The target is a CBS domain-containing protein from Clostridia, or possibly one domain of it.

Target sequence: MDNKPNILHEDLAAALQQMGKVVDVTPEDLLRIFDLTLTEVQKRHQTFCHKEWVREIMKSPVITCTPQTTVEAAARILLEKNIHCLPVVEEGEKLVGIVTESDLLFQFSSEPAGSPVKHLFSRKRVQKPGERIGDIMVKHVTTLHPEDSIKKVIHLMLKHGYGRIPVVDQENILVGIVARKDILQFLR

Starting minibinder: MSKRERLMSLIKDALRIAERKESEEVIDFAERLIEKYVYVFGGDDEEIERAREELRRIREERRRRQ

Predicted structure:
């Protein structure tokens, strides 16, 4: 038996009307949409069960690469699959890292001579030189589990600015991925 | 294959994919690759100028179809 929320299309429409016109949905907008939609359900005097699990919205199989993948090969994967980040896995689909479009673009750079030193206090992202994904990937990956709530997903996206978050099982095996758009599709 | 040649090859692949997929995100990625090329190697290259023209054409055709 499905534990799908009792959300009607009209609840989402009412919530969206309160927000006005939204061209590009931010994590803050998603949180507001989600909360407003649940409020509309409650106005209809319905008991809302908060079993909105990540597994209900995650996509699988996940498009991945390995630590041995070259930067150019990873960029082609991002382009061909129309995605902006790539989980990095080893044998058995064990998650070991993540790379983004920006990480790959950095690898084509060389530092120009005489560049202004305007980045002395900008230390939010340490990008490493390398030709293989294993050399440049981010190893501390923010992840979800299939039983996590959708609200947790929105919070993590807000906190970290991610558009997508990998989903792993208890053994750190990659089982899915959630994007911002998947949350909106769930509410429809 | 030099770094310049590898990036140009990737730009050409990105433009082919952008035209086929009709995706704004792929078009934006192709533009960022072109911008990176110009930043590193300069913009007075016939290949990169053709790439910029091709990107512009792909964008115009997408706008017309919206």
């Amino acid at each position: 038996m499905d534990n799908k929320p009792n959300i009607l299309h009209e609840d989402l429409a009412a919530a969206l009307q309160q927000m006005g016109k939204v061209v590009d949905v931010t994590p803050e907008d998603l949180l507001r949409i989600f909360d407003l939609t649940l409020t509309e359900v409650q106005k209809r005097h319905q008991t809302f069960c908060h079993k909105e699990w990540v597994r209900e919205i995650m996509k699988s199989p996940v498009i991945t690469c390995t630590p041995q993948t070259t930067v150019e090969a990873a960029a082609r994967i991002l382009l061909e699959k129309n995605i902006h980040c790539l989980p990095v896995v080893e044998e058995g689909e064990k998650l070991v890292g993540i790379v983004t479009e920006s990480d790959l673009l950095f690898q084509f750079s060389s530092e120009p001579a005489g560049s202004p030193v305007k980045h002395l206090f900008s230390r939010k992202r340490v990008q490493k030189p390398g030709e293989r994904i294993g050399d440049i990937m981010v190893k501390h990956v923010t992840t979800l589990h299939p039983e996590d709530s959708i609200k947790k997903v929105i919070h993590l996206m807000l906190k970290h600015g991610y558009g997508r978050i990998p989903v792993v099982d208890q053994e750190n095996i990659l089982v899915g991925i959630v994007a911002r758009k998947d949350i909106l599709q769930f509410l429809r | 294959m030099s770094k310049r040649e590898r990036l140009m090859s990737l730009i050409k692949d990105a433009l082919r994919i952008a035209e086929r997929k009709e995706s704004e995100e792929v078009i934006d990625f192709a533009e960022r690759l072109i911008e990176k090329y110009v930043y590193v190697f300069g913009g007075d290259d016939e290949e990169i100028e053709r790439a910029r023209e091709e990107l512009r054409r792909i964008r115009e055709e997408r706008r017309r179809r919206q």

All structures and effects on binding described here are computed predictions, not measurements.

With the starting design as the parent sequence, the R6H mutant ranks worse. R6, on the binder's first helix, forms a salt bridge with target E72, whereas the mutant cannot be placed reliably on the target. Histidine is shorter and mostly uncharged, so it probably cannot maintain that pairing.

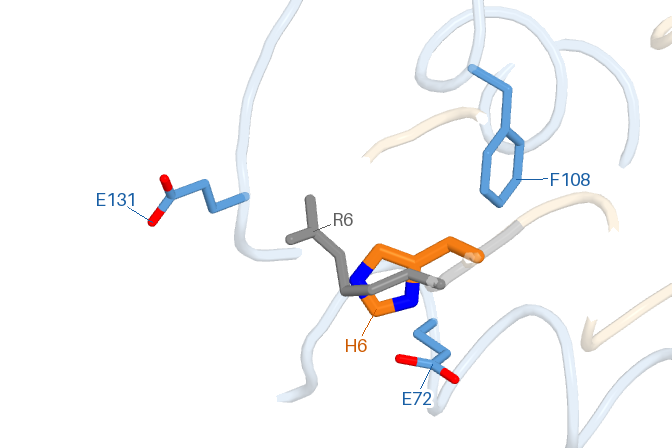
R6H near target E72, F108 and E131, with the old side chain gray, the new one orange and target residues blue. The close-ups each come from a single predicted structure, whose polar contacts are dashed; the description keeps to bonds found in a majority of the models.

R6A weakens the modelled interaction. Alanine has neither the reach nor the positive charge to pair with target E72, a likely reason that the binding mode becomes uncertain. The parent sequence keeps its arginine.

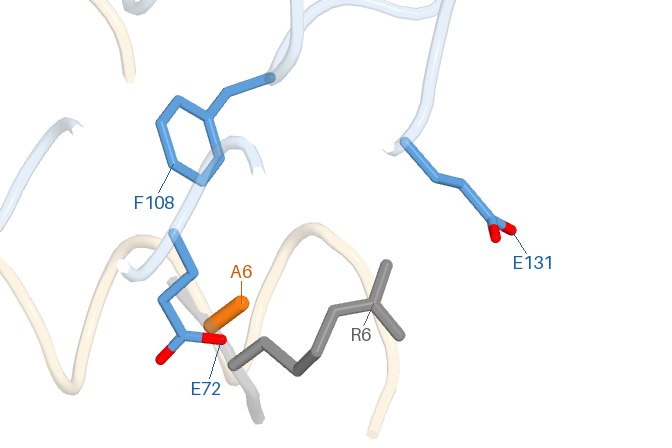
R6A beside target E72, F108 and E131.

L10V ranks about level with the parent sequence and is not adopted. L10, on helix 1, rests against target A75, R76 and F108. The smaller valine meets target E72 instead, and binder K3 gains a hydrogen bond to the backbone of target Q107, which may offset the lost packing.

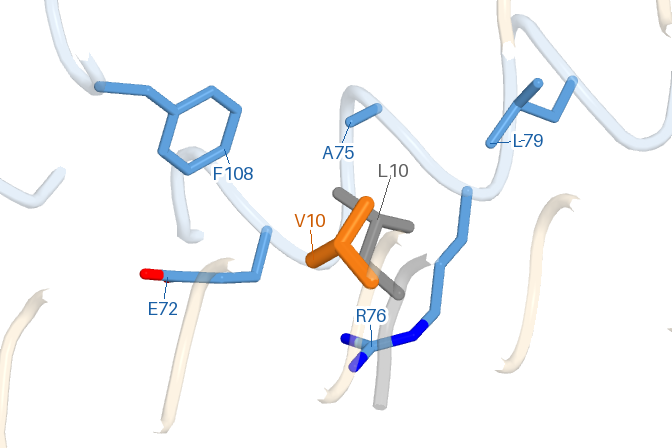
L10V among target E72, A75, R76 and F108.

With F29Y, the modelled interaction gets weaker. F29, on helix 2, lies against target L78, L79, E101 and L105, but the mutant has no dependable placement. Its added hydroxyl may be costly to bury in this leucine-rich patch.

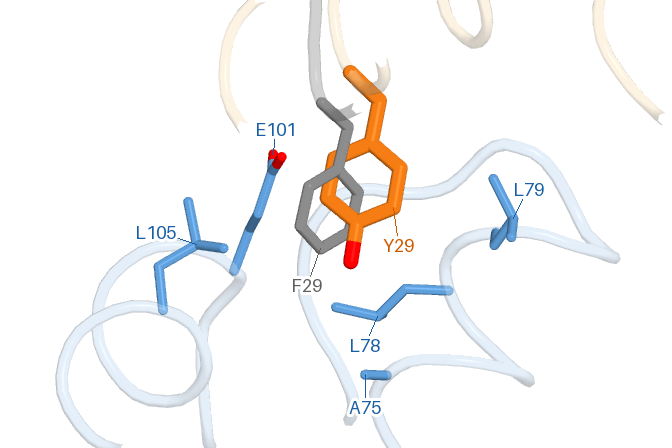
F29Y facing target L78, L79, E101 and L105.

The double mutant R20H/F29L ranks worse. It replaces both a helix 1 arginine paired with target E80 and the ring covering the target's leucines, and its position on the target is unresolved. Loss of charge or of hydrophobic surface could be responsible, and this mutant does not separate them.

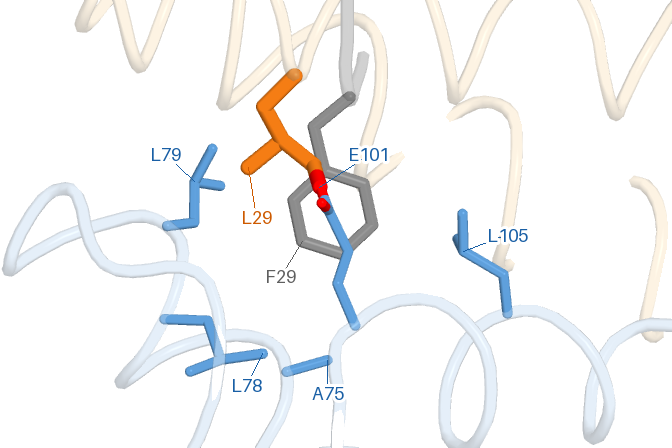
The F29L change with target L78, L79, E101 and L105.

E25K/V26Y gives a weaker modelled interaction. Early in helix 2, E25 contacts target H84 and V26 contacts target N82. The mutant yields no trustworthy complex, so it is unclear whether the reversed charge, the bulky ring or both disturb the fit against this target loop.

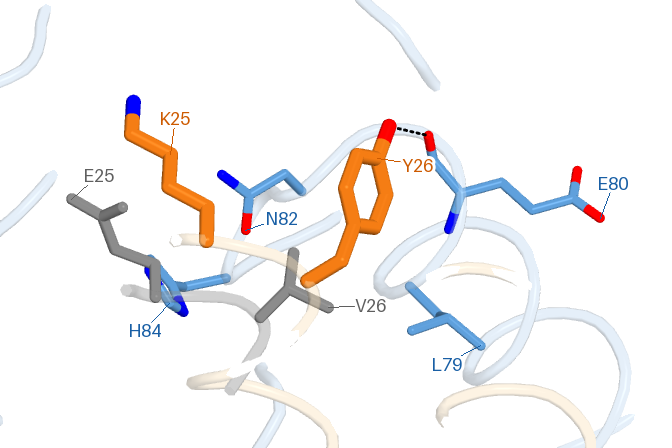
E25K/V26Y near target L79, E80, N82 and H84.

L10W ranks worse than the parent sequence. The mutant's binding mode is poorly defined, possibly because the space that leucine occupies between target A75, R76 and F108 accepts the smaller valine but is too tight for an indole ring.

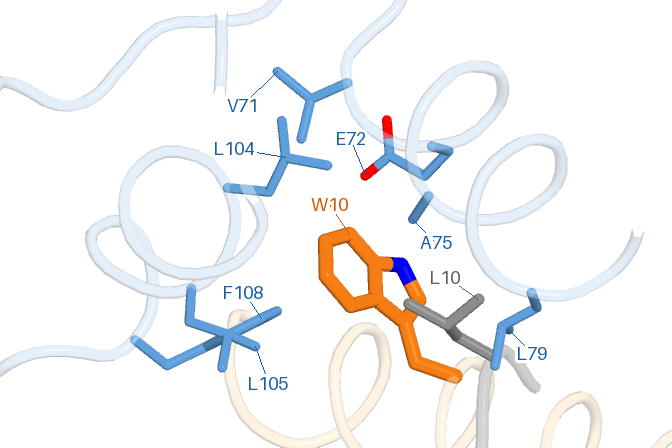
L10W among target E72, A75, L79 and F108.

L33W/V40N strengthens the modelled interaction and becomes the parent sequence. On helix 2, L33 touches only target L105, whereas W33 spans target A75, E101, L104, L105 and F108 and hydrogen-bonds to E101. Further along, N40 keeps valine's contact with target S109 and adds hydrogen bonds to the backbone of target F108 and S110. Elsewhere, binder K3 engages target F108 and S109, binder E25 shifts from target H84 to N82, and binder K21 and V26 lose their packing against target E80 and N82, respectively. Broader burial and new hydrogen bonds may both help, but neither change can be credited alone.

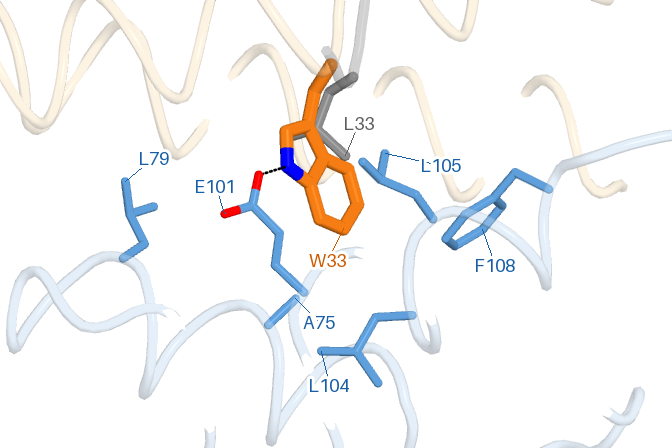
The L33W change with target A75, E101, L104, L105 and F108.

On this new parent sequence, R6Y ranks far worse. R6 now lies against target F108 as well as pairing with E72, and the mutant cannot be positioned with confidence. Tyrosine, histidine and alanine all fall short here, which suggests that the site needs a long, positively charged side chain.

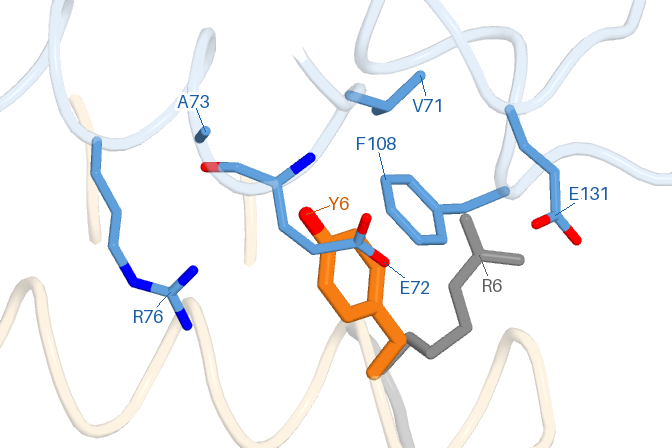
R6Y, overlaid on the earlier design's pose, near target E72, R76 and F108.

K36R leaves the modelled interaction essentially unchanged and is not carried forward. K36, on helix 2, touches target L105 and S109, while arginine retains only L105. Exchanging one flexible cation for another seems to offer little at this uncharged patch.

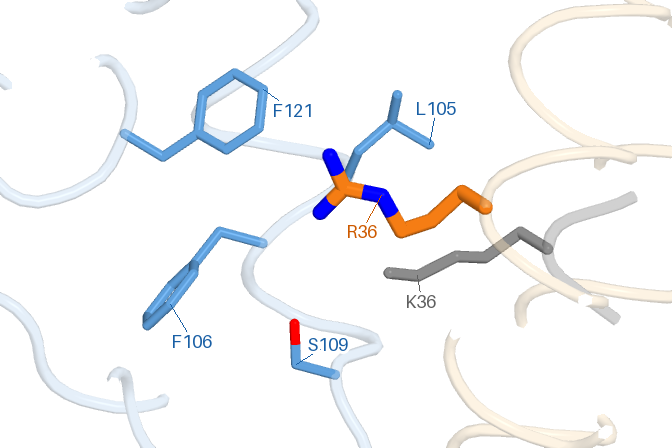
K36R beside target L105, F106 and S109.

R32E makes the modelled interaction much weaker. R32, on helix 2, forms a salt bridge with target E101, and no reliable complex emerges for the mutant. The likely cause is that glutamate turns an attraction into a repulsion between two acids.

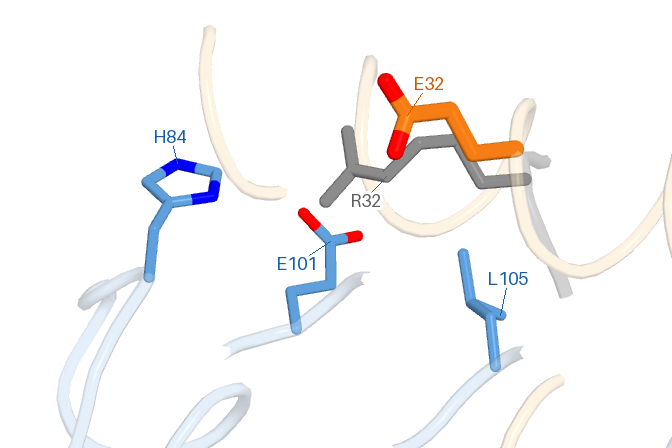
R32E near target H84, E101 and L105.

The F41Y mutant ranks worse. F41, late in helix 2, only grazes target F108. Tyrosine gains a hydrogen bond to that residue's backbone, but binder I17 loses contact with target E80. The new bond may come at the price of a poorer fit elsewhere.

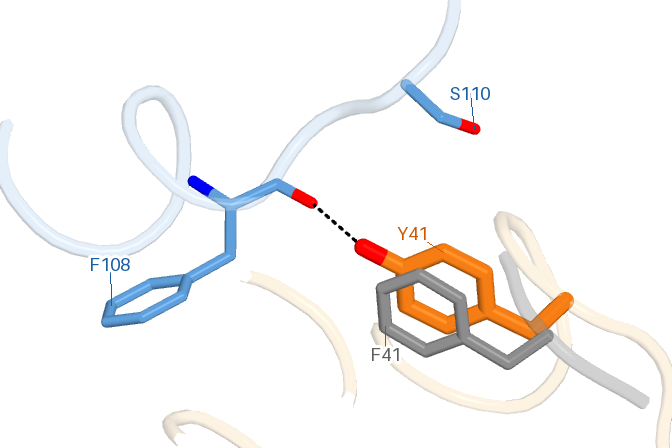
F41Y beside target F108 and S110.

With N40I, the modelled interaction weakens. Isoleucine sits against target F108 and S109, but asparagine's hydrogen bonds to the backbone of target F108 and S110 disappear. This suggests that the backbone just beyond the target helix is better served by a polar amide than by hydrophobic bulk.

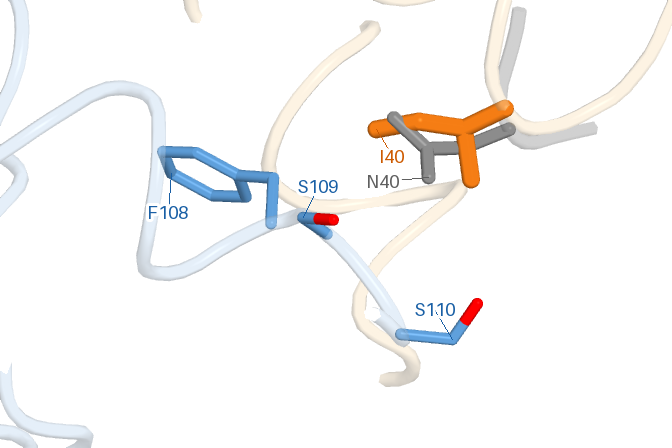
N40I next to target F108, S109 and S110.

V26S ranks far better and is carried into the parent sequence. V26 at this stage leans on target L79, whereas serine makes no persistent contact with the target. A small polar residue might let helix 2 settle more favorably, but the contacts do not explain the large gain.

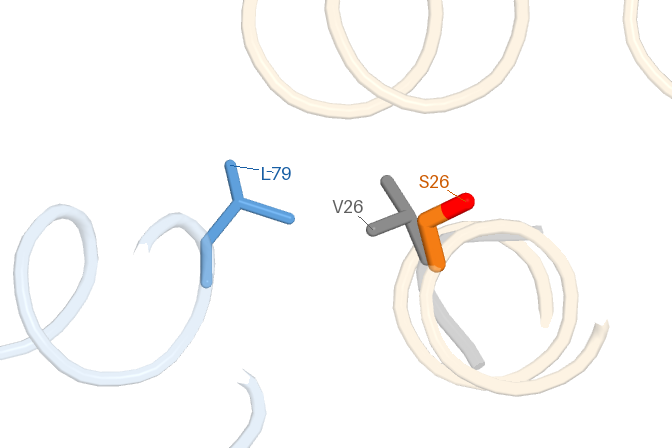
V26S near target L79.

K36H makes the modelled interaction stronger and joins the parent sequence. Lysine touches target L105 and S109 and hydrogen-bonds to S109. Histidine instead lies against target L105 and F108 and hydrogen-bonds to the backbone of both. Binder N40 also gains a backbone hydrogen bond with target S110, and binder F41 closes onto target F108. A compact polar ring may fit the end of this target helix more snugly than lysine or arginine.

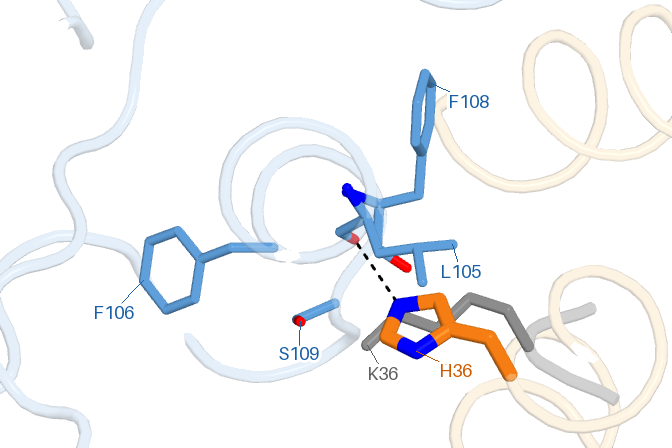
K36H among target L105, F106, F108 and S109.

L10Y/F41E ranks far worse. Both original residues contact target F108, with L10 also reaching target E72, A75 and R76, and the mutant's placement is uncertain. Tyrosine may crowd position 10, as proposed for tryptophan, and glutamate puts a charge beside a hydrophobic ring, but their effects cannot be separated.

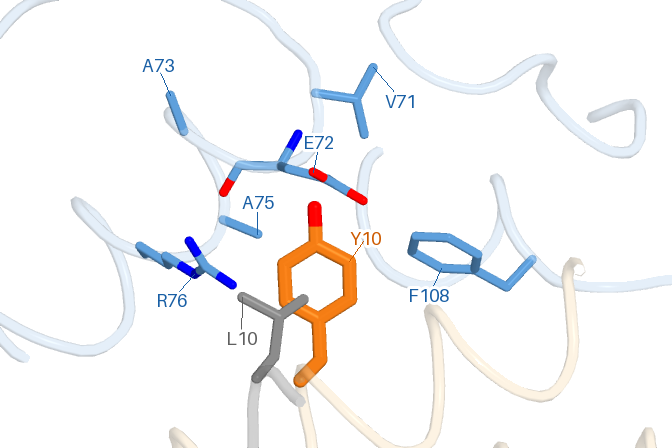
The L10Y change with target E72, A75, R76 and F108.

R20I makes no appreciable difference to the ranking, and the parent sequence stays as it is. The salt bridge to target E80 is lost, and isoleucine forms no lasting contact in its place. This ion pair therefore appears dispensable, perhaps because water competes for it.

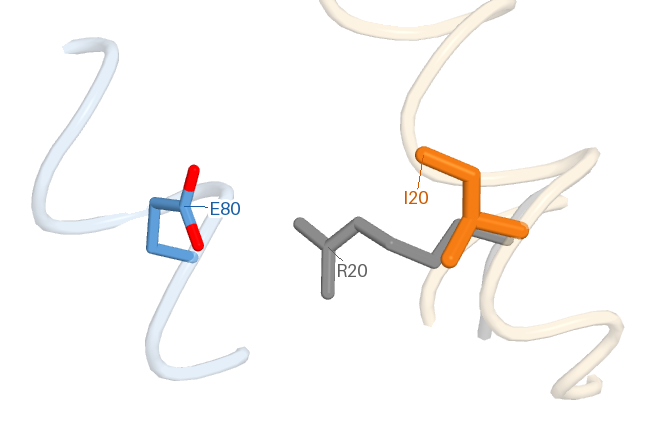
R20I near target E80.

For S9Q/D13Q, the modelled interaction is about as strong as before, and neither change is kept. On helix 1, S9 only brushes target R76, and Q9 has no consistent partner. Q13 still touches R76 but lacks the salt bridge made by D13, suggesting that a neutral polar contact can suffice there.

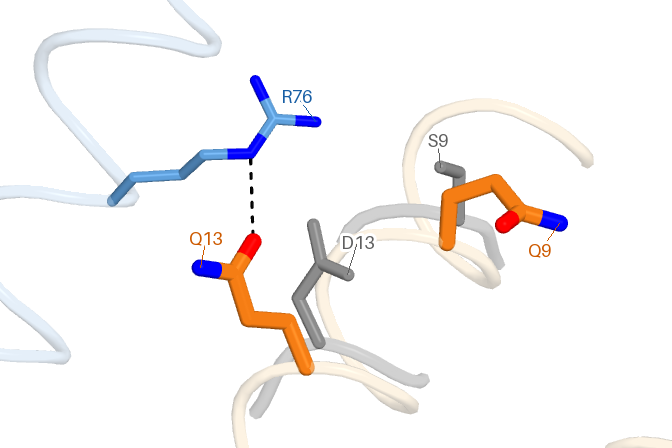
S9Q/D13Q beside target R76.

The best design overall is V26S/L33W/K36H/V40N, which ranks far better than the starting design and has a confidently predicted interface.

Final sequence: MSKRERLMSLIKDALRIAERKESEESIDFAERWIEHYVYNFGGDDEEIERAREELRRIREERRRRQ

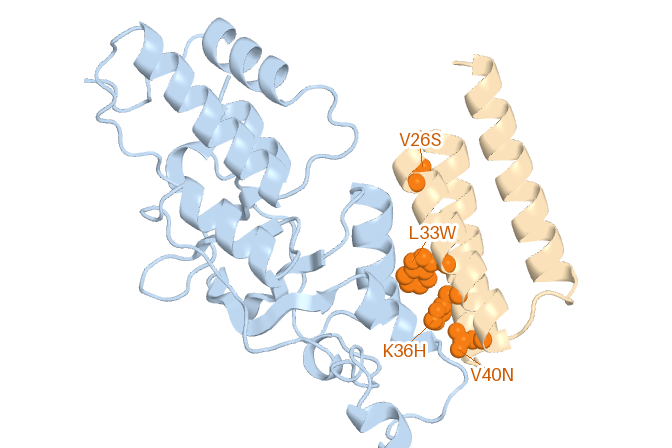
The final complex, with the target pale blue, the binder pale orange and side chains that differ from the start as orange spheres.

The predictions favor a binder that covers the target's hydrophobic surface, formed by A75, L78, L79, L104, L105 and F108, with side chains of matched size. These are a modest aliphatic residue at binder position 10, phenylalanine at 29 and tryptophan at 33, although the last is introduced only together with N40. Binder L7, A14, I17 and F41 complete the packing. Around this core, arginines at 6 and 32 pair with target E72 and E101, and appear to matter much more than the salt bridges from binder D13 and R20.

Toward target L105 to S110, the predictions prefer compact polar residues that hydrogen-bond to the backbone, namely histidine at 36 and asparagine at 40. Serine is strongly favored over valine at 26, despite having no stable target partner. The changes predicted to weaken binding, and so best avoided, include removing the charge at 6, reversing it at 32, placing a large aromatic ring at 10, adding a ring hydroxyl at 29 or 41, and making position 40 hydrophobic.